The target is a DUF416 domain-containing protein from Cyanophyceae.

Target sequence: MYWDLSLKKLDDLKKELESLPTLHRVAFAASICERLLPNHKAFCREKTWGNPTTLRAALDEVWQILEGKPLDAKVIRQLVADCEDAIPDSDYGGPYVYPAQQTALAIRLTLEACLTPTPQCIAKVAICAGDILFEWFFAEMDDVDPSWCDEKSVDEQMEDVASHPFGIREIAKEIEDLQQLKNTETLNRNFLEWLRISSYNDGKSLIDLS

Starting binder sequence: RRRRFDFDFDDLDFGDEDDPDNRRAKRFVDFFYYFYVLDPDSDDDDIRFQLRLLARRLASINPSIADAIRAYLAR

Computed backbone of the complex, before any changes:
């Protein structure tokens, strides 16, 4: 399915999300964010920049809201601002800056979705994951076949990314999460614990960054 | 409230395609265009936010295009 980089498949994801209760949509995004979070930690550690706990704290608030914590719009707006401040400038360079940018954006979007849980907003979190996979694959291919992107459309490039083991793994996890969310009426503690823990990859992100 | 998005991506010159920075800049622009500009669900505020981020991503690898984006946003 569906992270998933054609416009038709993006529409299919939005339709799937529309059929879910609003908090279920946020839970789908939070699971993606757990798979992204190590990207930002790795950047902060490599460049000795920022506060690596900022995004962890923001994502923890999302999990608390999913567990039943009442919404506090002032707290959420402050955390949105904190996530925006956590977006590193590209001037720092290195291999981790670009995935760190999209990780901070994804968590910012997930916080906004707590207030306004539209399928469009949640789909943008999936787009962040796709961008990280695409940037990783681009960097890998630039070493072995620099001409890879010259004559391929975005759709063709995304098919190559989706066929790589990292792409296959992320697509499979997103499909699994959507199926499980469809089959659960209530986001109880056991389900949310599974959802959060099943995104753990030895402390590594969706591109095995730690 | 709707503002028509009218930035002309077709005239962008990314420079020498043998430069990996220019290829990366094109990748970022193409991805943005495909997922945000072509998506009928995107509104002007979403597109403008993503343009600000795009300019920040491009600043160190293609400053000319980053500057063009920032000039557009300032209008």
């Amino acid at each position: 399915m569906y992270w998933d980089l054609s416009l038709k498949k993006l529409d299919d994801l939005k339709k799937e999300l529309e059929s879910l209760p609003t908090l279920h949509r946020v839970a789908f995004a939070a699971s993606i964010c757990e798979r992204l979070l190590p990207n930002h930690k790795a950047f902060c550690r490599e460049k000795t920049w920022g506060n690596p706990t900022t995004l962890r704290a923001a994502l923890d608030e999302v999990w608390q809201i999913l567990e039943g914590k009442p919404l506090d719009a002032k707290v959420i707006r402050q955390l949105v601002a904190d996530c925006e401040d956590a977006i590193p400038d590209s001037d720092y360079g290195g291999p981790y800056v670009y995935p760190a940018q999209q990780t901070a954006l994804a968590i910012r979007l997930t916080l906004e979705a707590c207030l306004t849980p539209t399928p469009q907003c949640i789909a943008k979190v999936a787009i962040c994951a796709g961008d990280i996979l695409f940037e990783w694959f681009f960097a890998e291919m630039d070493d072995v076949d620099p001409s890879w992107c010259d004559e391929k459309s975005v759709d063709e490039q995304m098919e190559d990314v989706a066929s790589h083991p990292f792409g296959i793994r992320e697509i499979a996890k997103e499909i699994e999460d959507l199926q499980q969310l469809k089959n659960t009426e209530t986001l109880n503690r056991n389900f949310l614990e599974w959802l959060r823990i099943s995104s753990y990859n030895d402390g590594k992100s969706l591109i095995d960054l730690s | 409230r709707r503002r028509r998005f009218d930035f002309d991506f077709d005239d962008l010159d990314f420079g020498d395609e043998d430069d990996p920075d220019n290829r990366r800049a094109k990748r970022f622009v193409d991805f943005f265009y495909y997922f945000y500009v072509l998506d009928p669900d995107s509104d002007d505020d979403d597109i403008r936010f993503q343009l600000r981020l795009l300019a920040r991503r491009l600043a160190s690898i293609n400053p000319s295009i980053a500057d063009a984006i920032r000039a557009y946003l300032a209008r």

All structures here are computed, and every effect on binding is a prediction drawn from them, not a measurement.

## Variant 1

Arg23→Tyr/Arg57→Gln is strongly disfavored by the calculation relative to the starting binder. In the binder's first helix, Tyr23 trades a salt bridge to target Asp142 for contacts with target Phe138 and Gln157. In the second helix, Gln57 keeps a backbone hydrogen bond to target Ser90 but loses arginine's contacts with target Gln101, Gln102 and Asp131. The binder also shifts, plausibly because positive charges facing an acidic surface are gone.

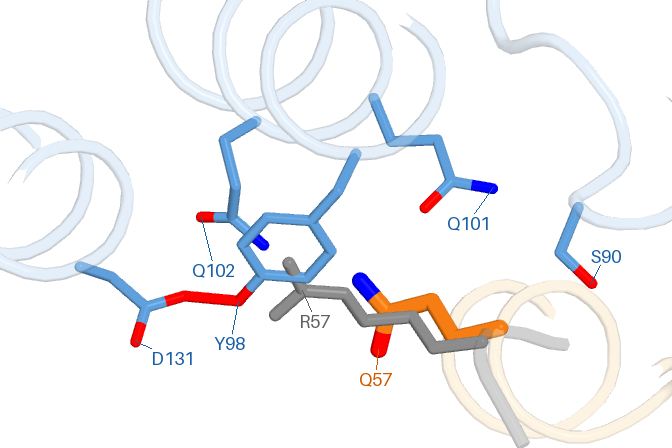
Arg57→Gln, with the old side chain in gray, the new in orange, and target residues including Ser90, Gln101 and Asp131 in blue. Dashes in these pictures mark polar contacts in a single prediction; the text counts only contacts that most of the models share.

## Variant 2

Ser42→Asn is expected to enhance affinity and gives the best design so far. This loop position, previously without a stable partner, now grazes target Lys124, perhaps because the amide reaches farther. Elsewhere, binder Leu53 gains packing against target Leu105, and binder Arg56 pairs with target Glu84, so the benefit may be partly indirect.

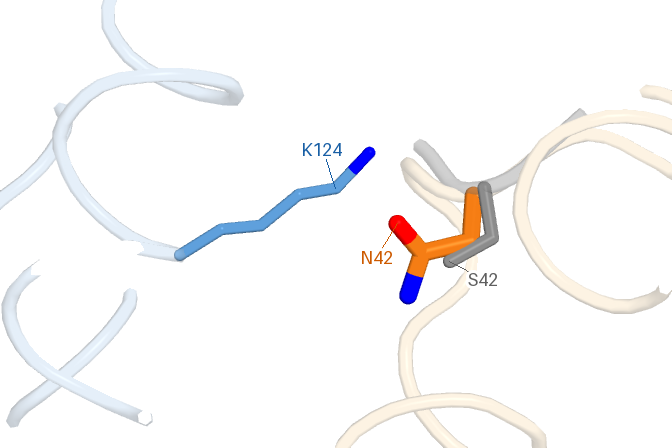
Ser42→Asn beside target Lys124.

## Variant 3

The calculation strongly disfavors Arg27→His/Asp39→Lys. Binder Arg27 ordinarily forms salt bridges with target Asp131 and Glu135, while the binder's loop residue Asp39 pairs with target Lys14. The variant cannot be placed reliably, so its contacts are unknown. Repulsion between the new lysine and target Lys14 is one possible cause.

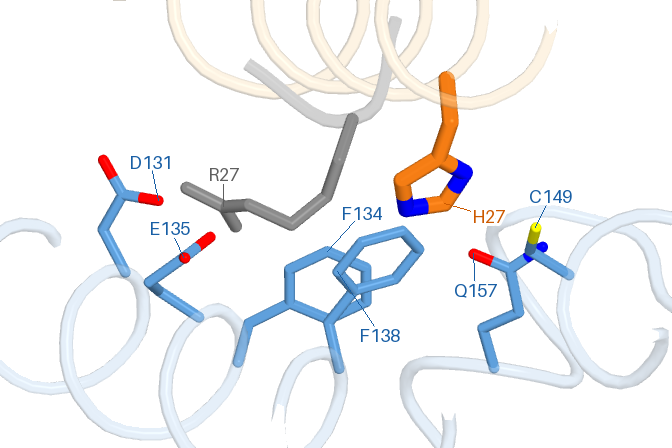
Arg27→His with target Asp131, Phe134, Glu135 and Phe138.

## Variant 4

Phe28→Tyr/Phe35→Ile/Phe49→Ile is expected to reduce affinity greatly. Binder Tyr28 gains a hydrogen bond to target Glu135 but leaves target Tyr98. The smaller isoleucines only brush surfaces that the rings covered: target Ile127 for position 35, and target Leu105 and Arg108 for position 49. Looser packing may be responsible, although no single mutation can be blamed.

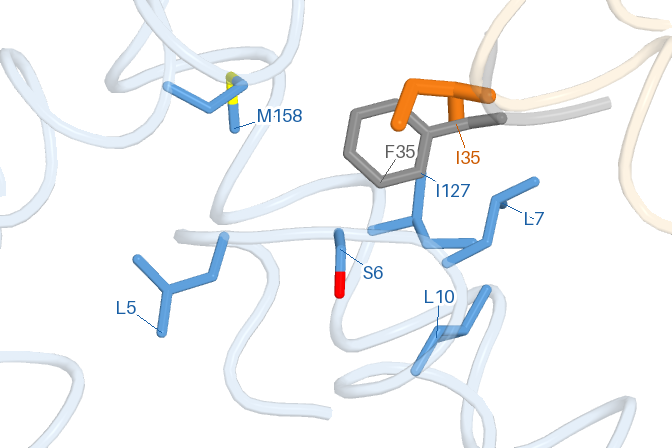
Phe35→Ile near target Leu5, Leu10 and Ile127.

## Variant 5

A large reduction in affinity is expected from Phe31→Arg/Arg57→Lys. Phe31, in the binder's first helix, lies across target Ile127, Gly130, Asp131, Phe134 and Met158. Arginine forms a salt bridge with that aspartate but covers less of this mostly nonpolar patch. Binder Lys57 rests against target Tyr98 and loses target Gln101, Gln102 and Asp131, suggesting that charge alone cannot replace arginine's reach and hydrogen bonding.

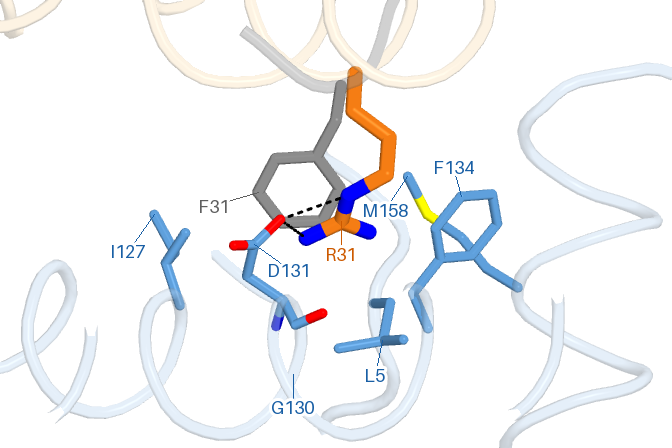
Phe31→Arg with target Ile127, Gly130, Asp131 and Phe134.

## Variant 6

Phe28→Met/Phe49→Trp is heavily disfavored by the calculation. Binder Met28 retains target Tyr98 but no longer lies against target Glu135, while Trp49 meets the same target residues as phenylalanine, Leu105 and Arg108. These modest local changes hardly explain the result, though binder Tyr34 and Arg57 also lose hydrogen bonds to target Leu7 and Gln101, respectively.

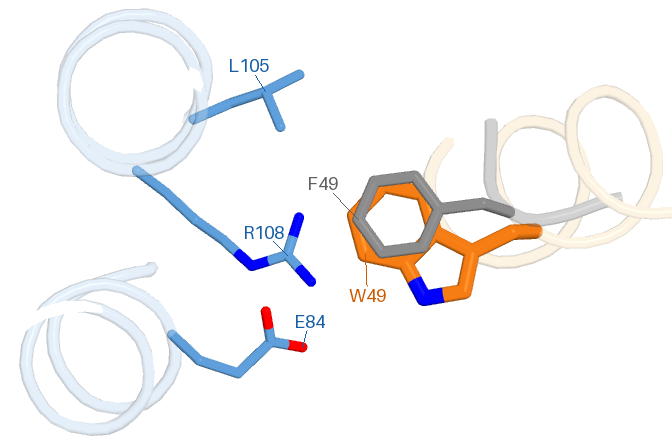
Phe49→Trp beside target Glu84, Leu105 and Arg108.

## Variant 7

With Tyr36→Lys/Ser60→Asn, affinity is expected to fall sharply. Beforehand, binder Tyr36 rests on target Lys124 and Ile127, and binder Ser60 sits against target Ser90 and Asp91. No dependable binding geometry emerges afterward. Replacing a ring with a positive charge beside a target lysine could be costly, but this remains conjecture.

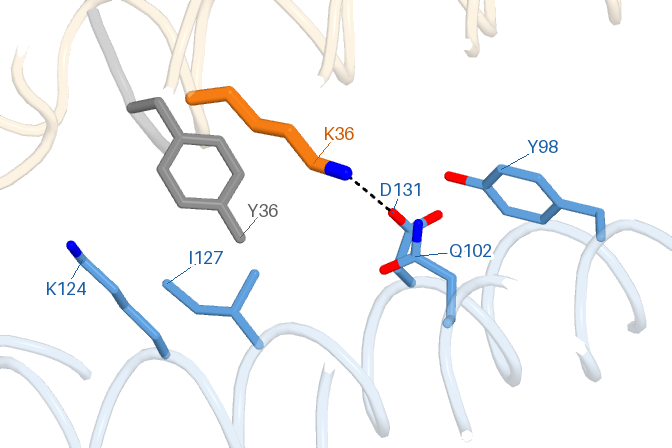
Tyr36→Lys with target Lys124, Ile127 and Asp131.

## Variant 8

Leu38→Gly/Leu53→His is favored by the calculation, and both mutations are carried forward. Binder position 38 only skims target Leu7 before and after. In the second helix, His53 preserves leucine's contact with target Leu105, adds target Ile87 and hydrogen-bonds to target Gln102. A ring that can both pack and hydrogen-bond seems suited to this mixed surface, although its contribution is not isolated.

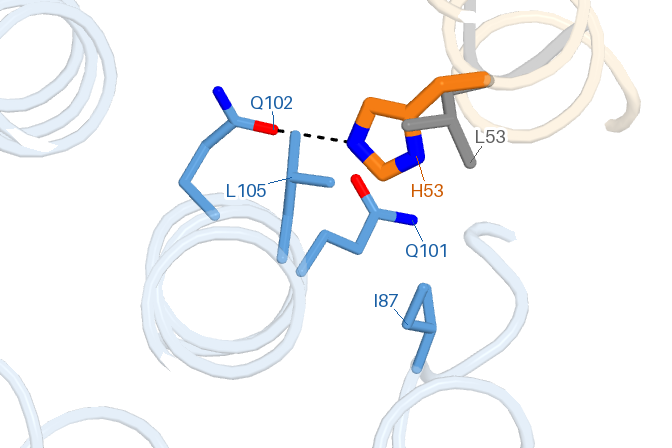
Leu53→His among target Ile87, Gln101, Gln102 and Leu105.

## Variant 9

Arg24→Ala/Gln50→Lys is expected to reduce affinity substantially. Alanine removes a first-helix side chain that lies on target Tyr98 and pairs with target Glu135. Lysine introduces charge where binder Gln50 lightly touches the nonpolar target Leu105. Either could matter, but the modeled complex is too uncertain to distinguish them.

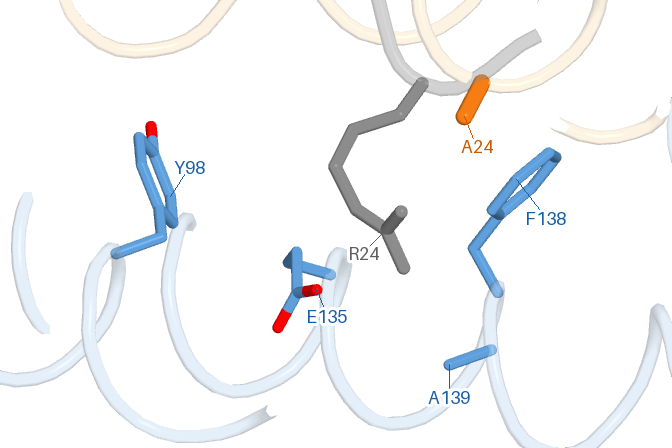
Arg24→Ala with target Tyr98, Glu135 and Phe138.

## Variant 10

Arg24→Tyr leaves predicted affinity essentially unchanged and is not retained. Tyrosine exchanges arginine's contacts with target Tyr98 and Glu135 for packing against target Phe138 and Ala139. Binder Arg27 also loses its salt bridges while gaining contact with target Cys149. New nonpolar contact may offset the lost charge pairing.

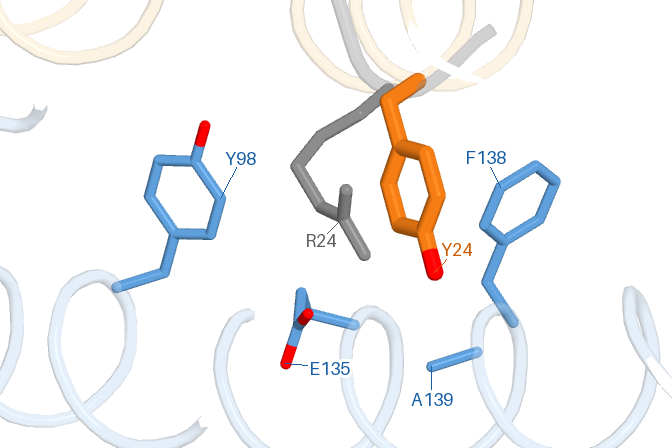
Arg24→Tyr near target Tyr98, Glu135, Phe138 and Ala139.

## Variant 11

The calculation favors Arg27→Leu/Phe49→Asp/Gln50→Met, which becomes the best design so far. Binder Leu27 gives up arginine's salt bridges but stays against target Phe134 and Phe138 and adds Cys149. In the binder's second helix, Asp49 replaces aromatic packing with a salt bridge to target Arg108, while Met50 settles onto target Leu105. These neighbors appear to divide phenylalanine's former partners according to their chemistry, but the gain belongs to the three mutations together.

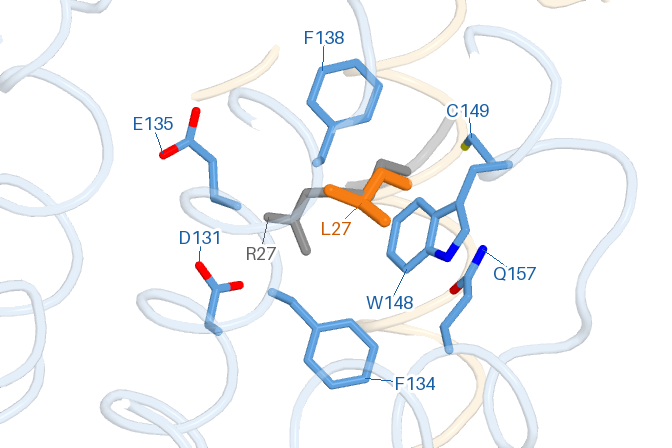
Arg27→Leu with target Phe134, Phe138 and Cys149.

## Variant 12

Phe31→Ile/Arg57→His is strongly disfavored by the calculation. Binder Ile31 keeps only target Phe134 from the patch beneath the former ring. His57 retains the backbone bond to target Ser90 and leans on target Tyr98, but loses target Gln101, Gln102 and Asp131. Both replacements seem too short for their sites, although, as in variant 5, their effects cannot be separated.

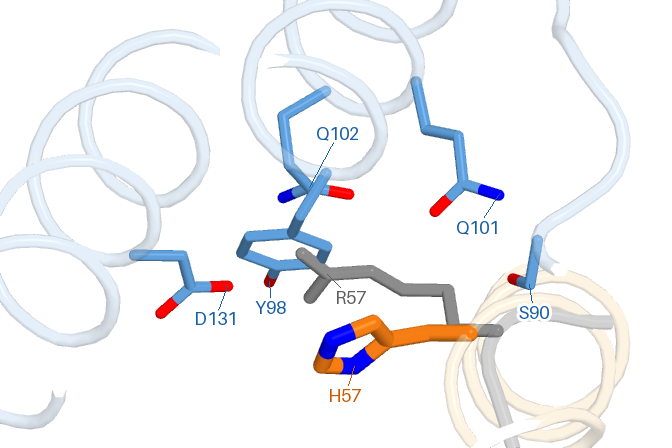
Arg57→His among target Ser90, Tyr98, Gln101, Gln102 and Asp131.

## Variant 13

Phe35→Asn is neither favored nor disfavored by the calculation, so phenylalanine stays. Asparagine maintains contact with target Ile127 while losing target Met158. This first-helix position therefore appears not to need a ring, which cautions against attributing the result of variant 4 to its removal alone.

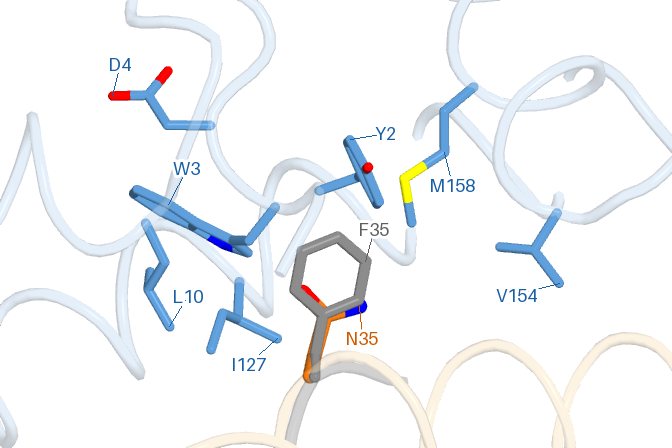
Phe35→Asn near target Leu10, Ile127 and Met158.

## Variant 14

Tyr34→Met/Phe35→Ile/Asn42→Val is expected to reduce affinity markedly. Binder Met34 still touches target Leu7 and Val154 but lacks tyrosine's hydrogen bonds to the target's Leu7 backbone and Asp155. Binder Ile35 exchanges target Met158 for Leu10, and binder Val42 loses asparagine's hydrogen bond to target Gln120. The missing polar interactions offer a plausible explanation.

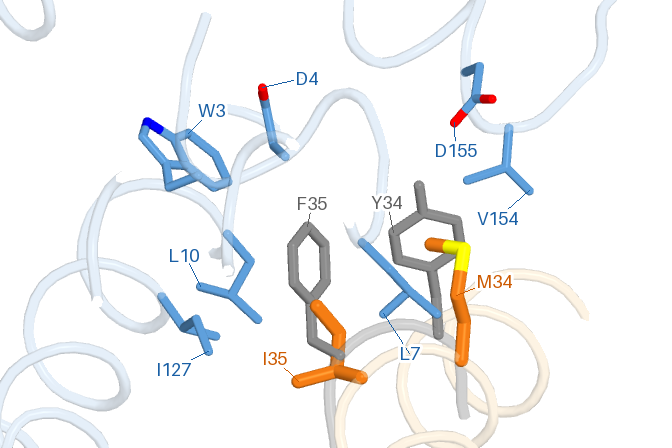
Tyr34→Met/Phe35→Ile with target Leu7, Leu10, Ile127, Val154 and Asp155.

## Variant 15

No appreciable change in affinity is expected from Phe35→Met/Ser60→Lys, and neither mutation is kept. Methionine reproduces phenylalanine's contacts with target Ile127 and Met158. Binder Lys60 remains against target Ser90 and Asp91, though without serine's hydrogen bond to the aspartate. Preserved packing may account for the tolerance.

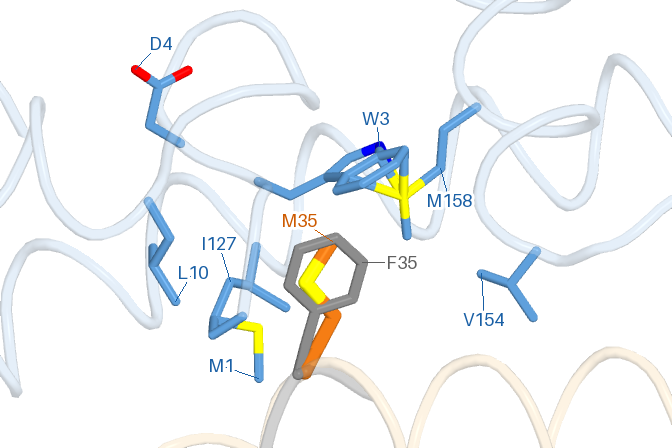
Phe35→Met beside target Ile127, Val154 and Met158.

## The resulting design

The best design overall is variant 11, which the calculation strongly favors over the starting binder. It carries Arg27→Leu/Leu38→Gly/Ser42→Asn/Phe49→Asp/Gln50→Met/Leu53→His.

Final binder sequence: RRRRFDFDFDDLDFGDEDDPDNRRAKLFVDFFYYFYVGDPDNDDDDIRDMLRHLARRLASINPSIADAIRAYLAR

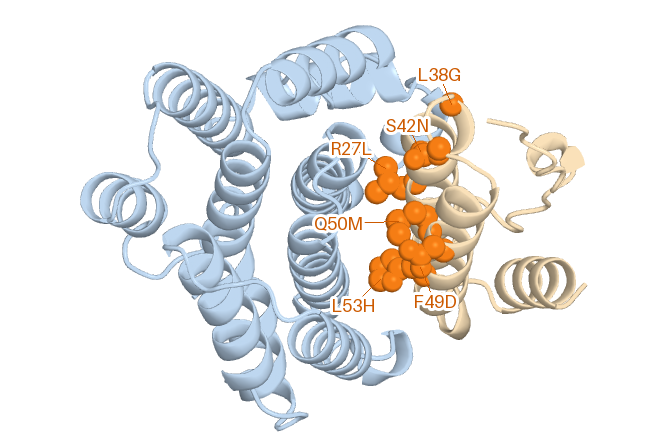
The final complex, with the target in pale blue, the binder in pale orange and side chains that differ from the start as orange spheres.

In the binder's first helix, the predictions favor broad nonpolar packing: Phe31 across target Ile127, Gly130 and Phe134, Leu27 against target Phe134 and Phe138, and rings at positions 28 and 36 against target Tyr98 and Ile127. Binder Tyr34 combines packing with hydrogen bonds to target Leu7 and Asp155.

In the loop and second helix, they favor mostly polar partners: Asn42 near target Gln120, aspartates facing target Lys14, Lys124 and Arg108, and Arg57 reaching target Gln101, Gln102 and Asp131. Binder Met50 and His53 cover target Leu105.

Some substitutions are tolerated, namely tyrosine at binder position 24, asparagine or methionine at 35, and lysine at 60. The predictions argue against replacing binder Arg57, Phe28, Phe31 or Tyr34, and against lysine at positions 36, 39 or 50. Because these cautions all come from combined mutations, the cost of each alone remains an inference.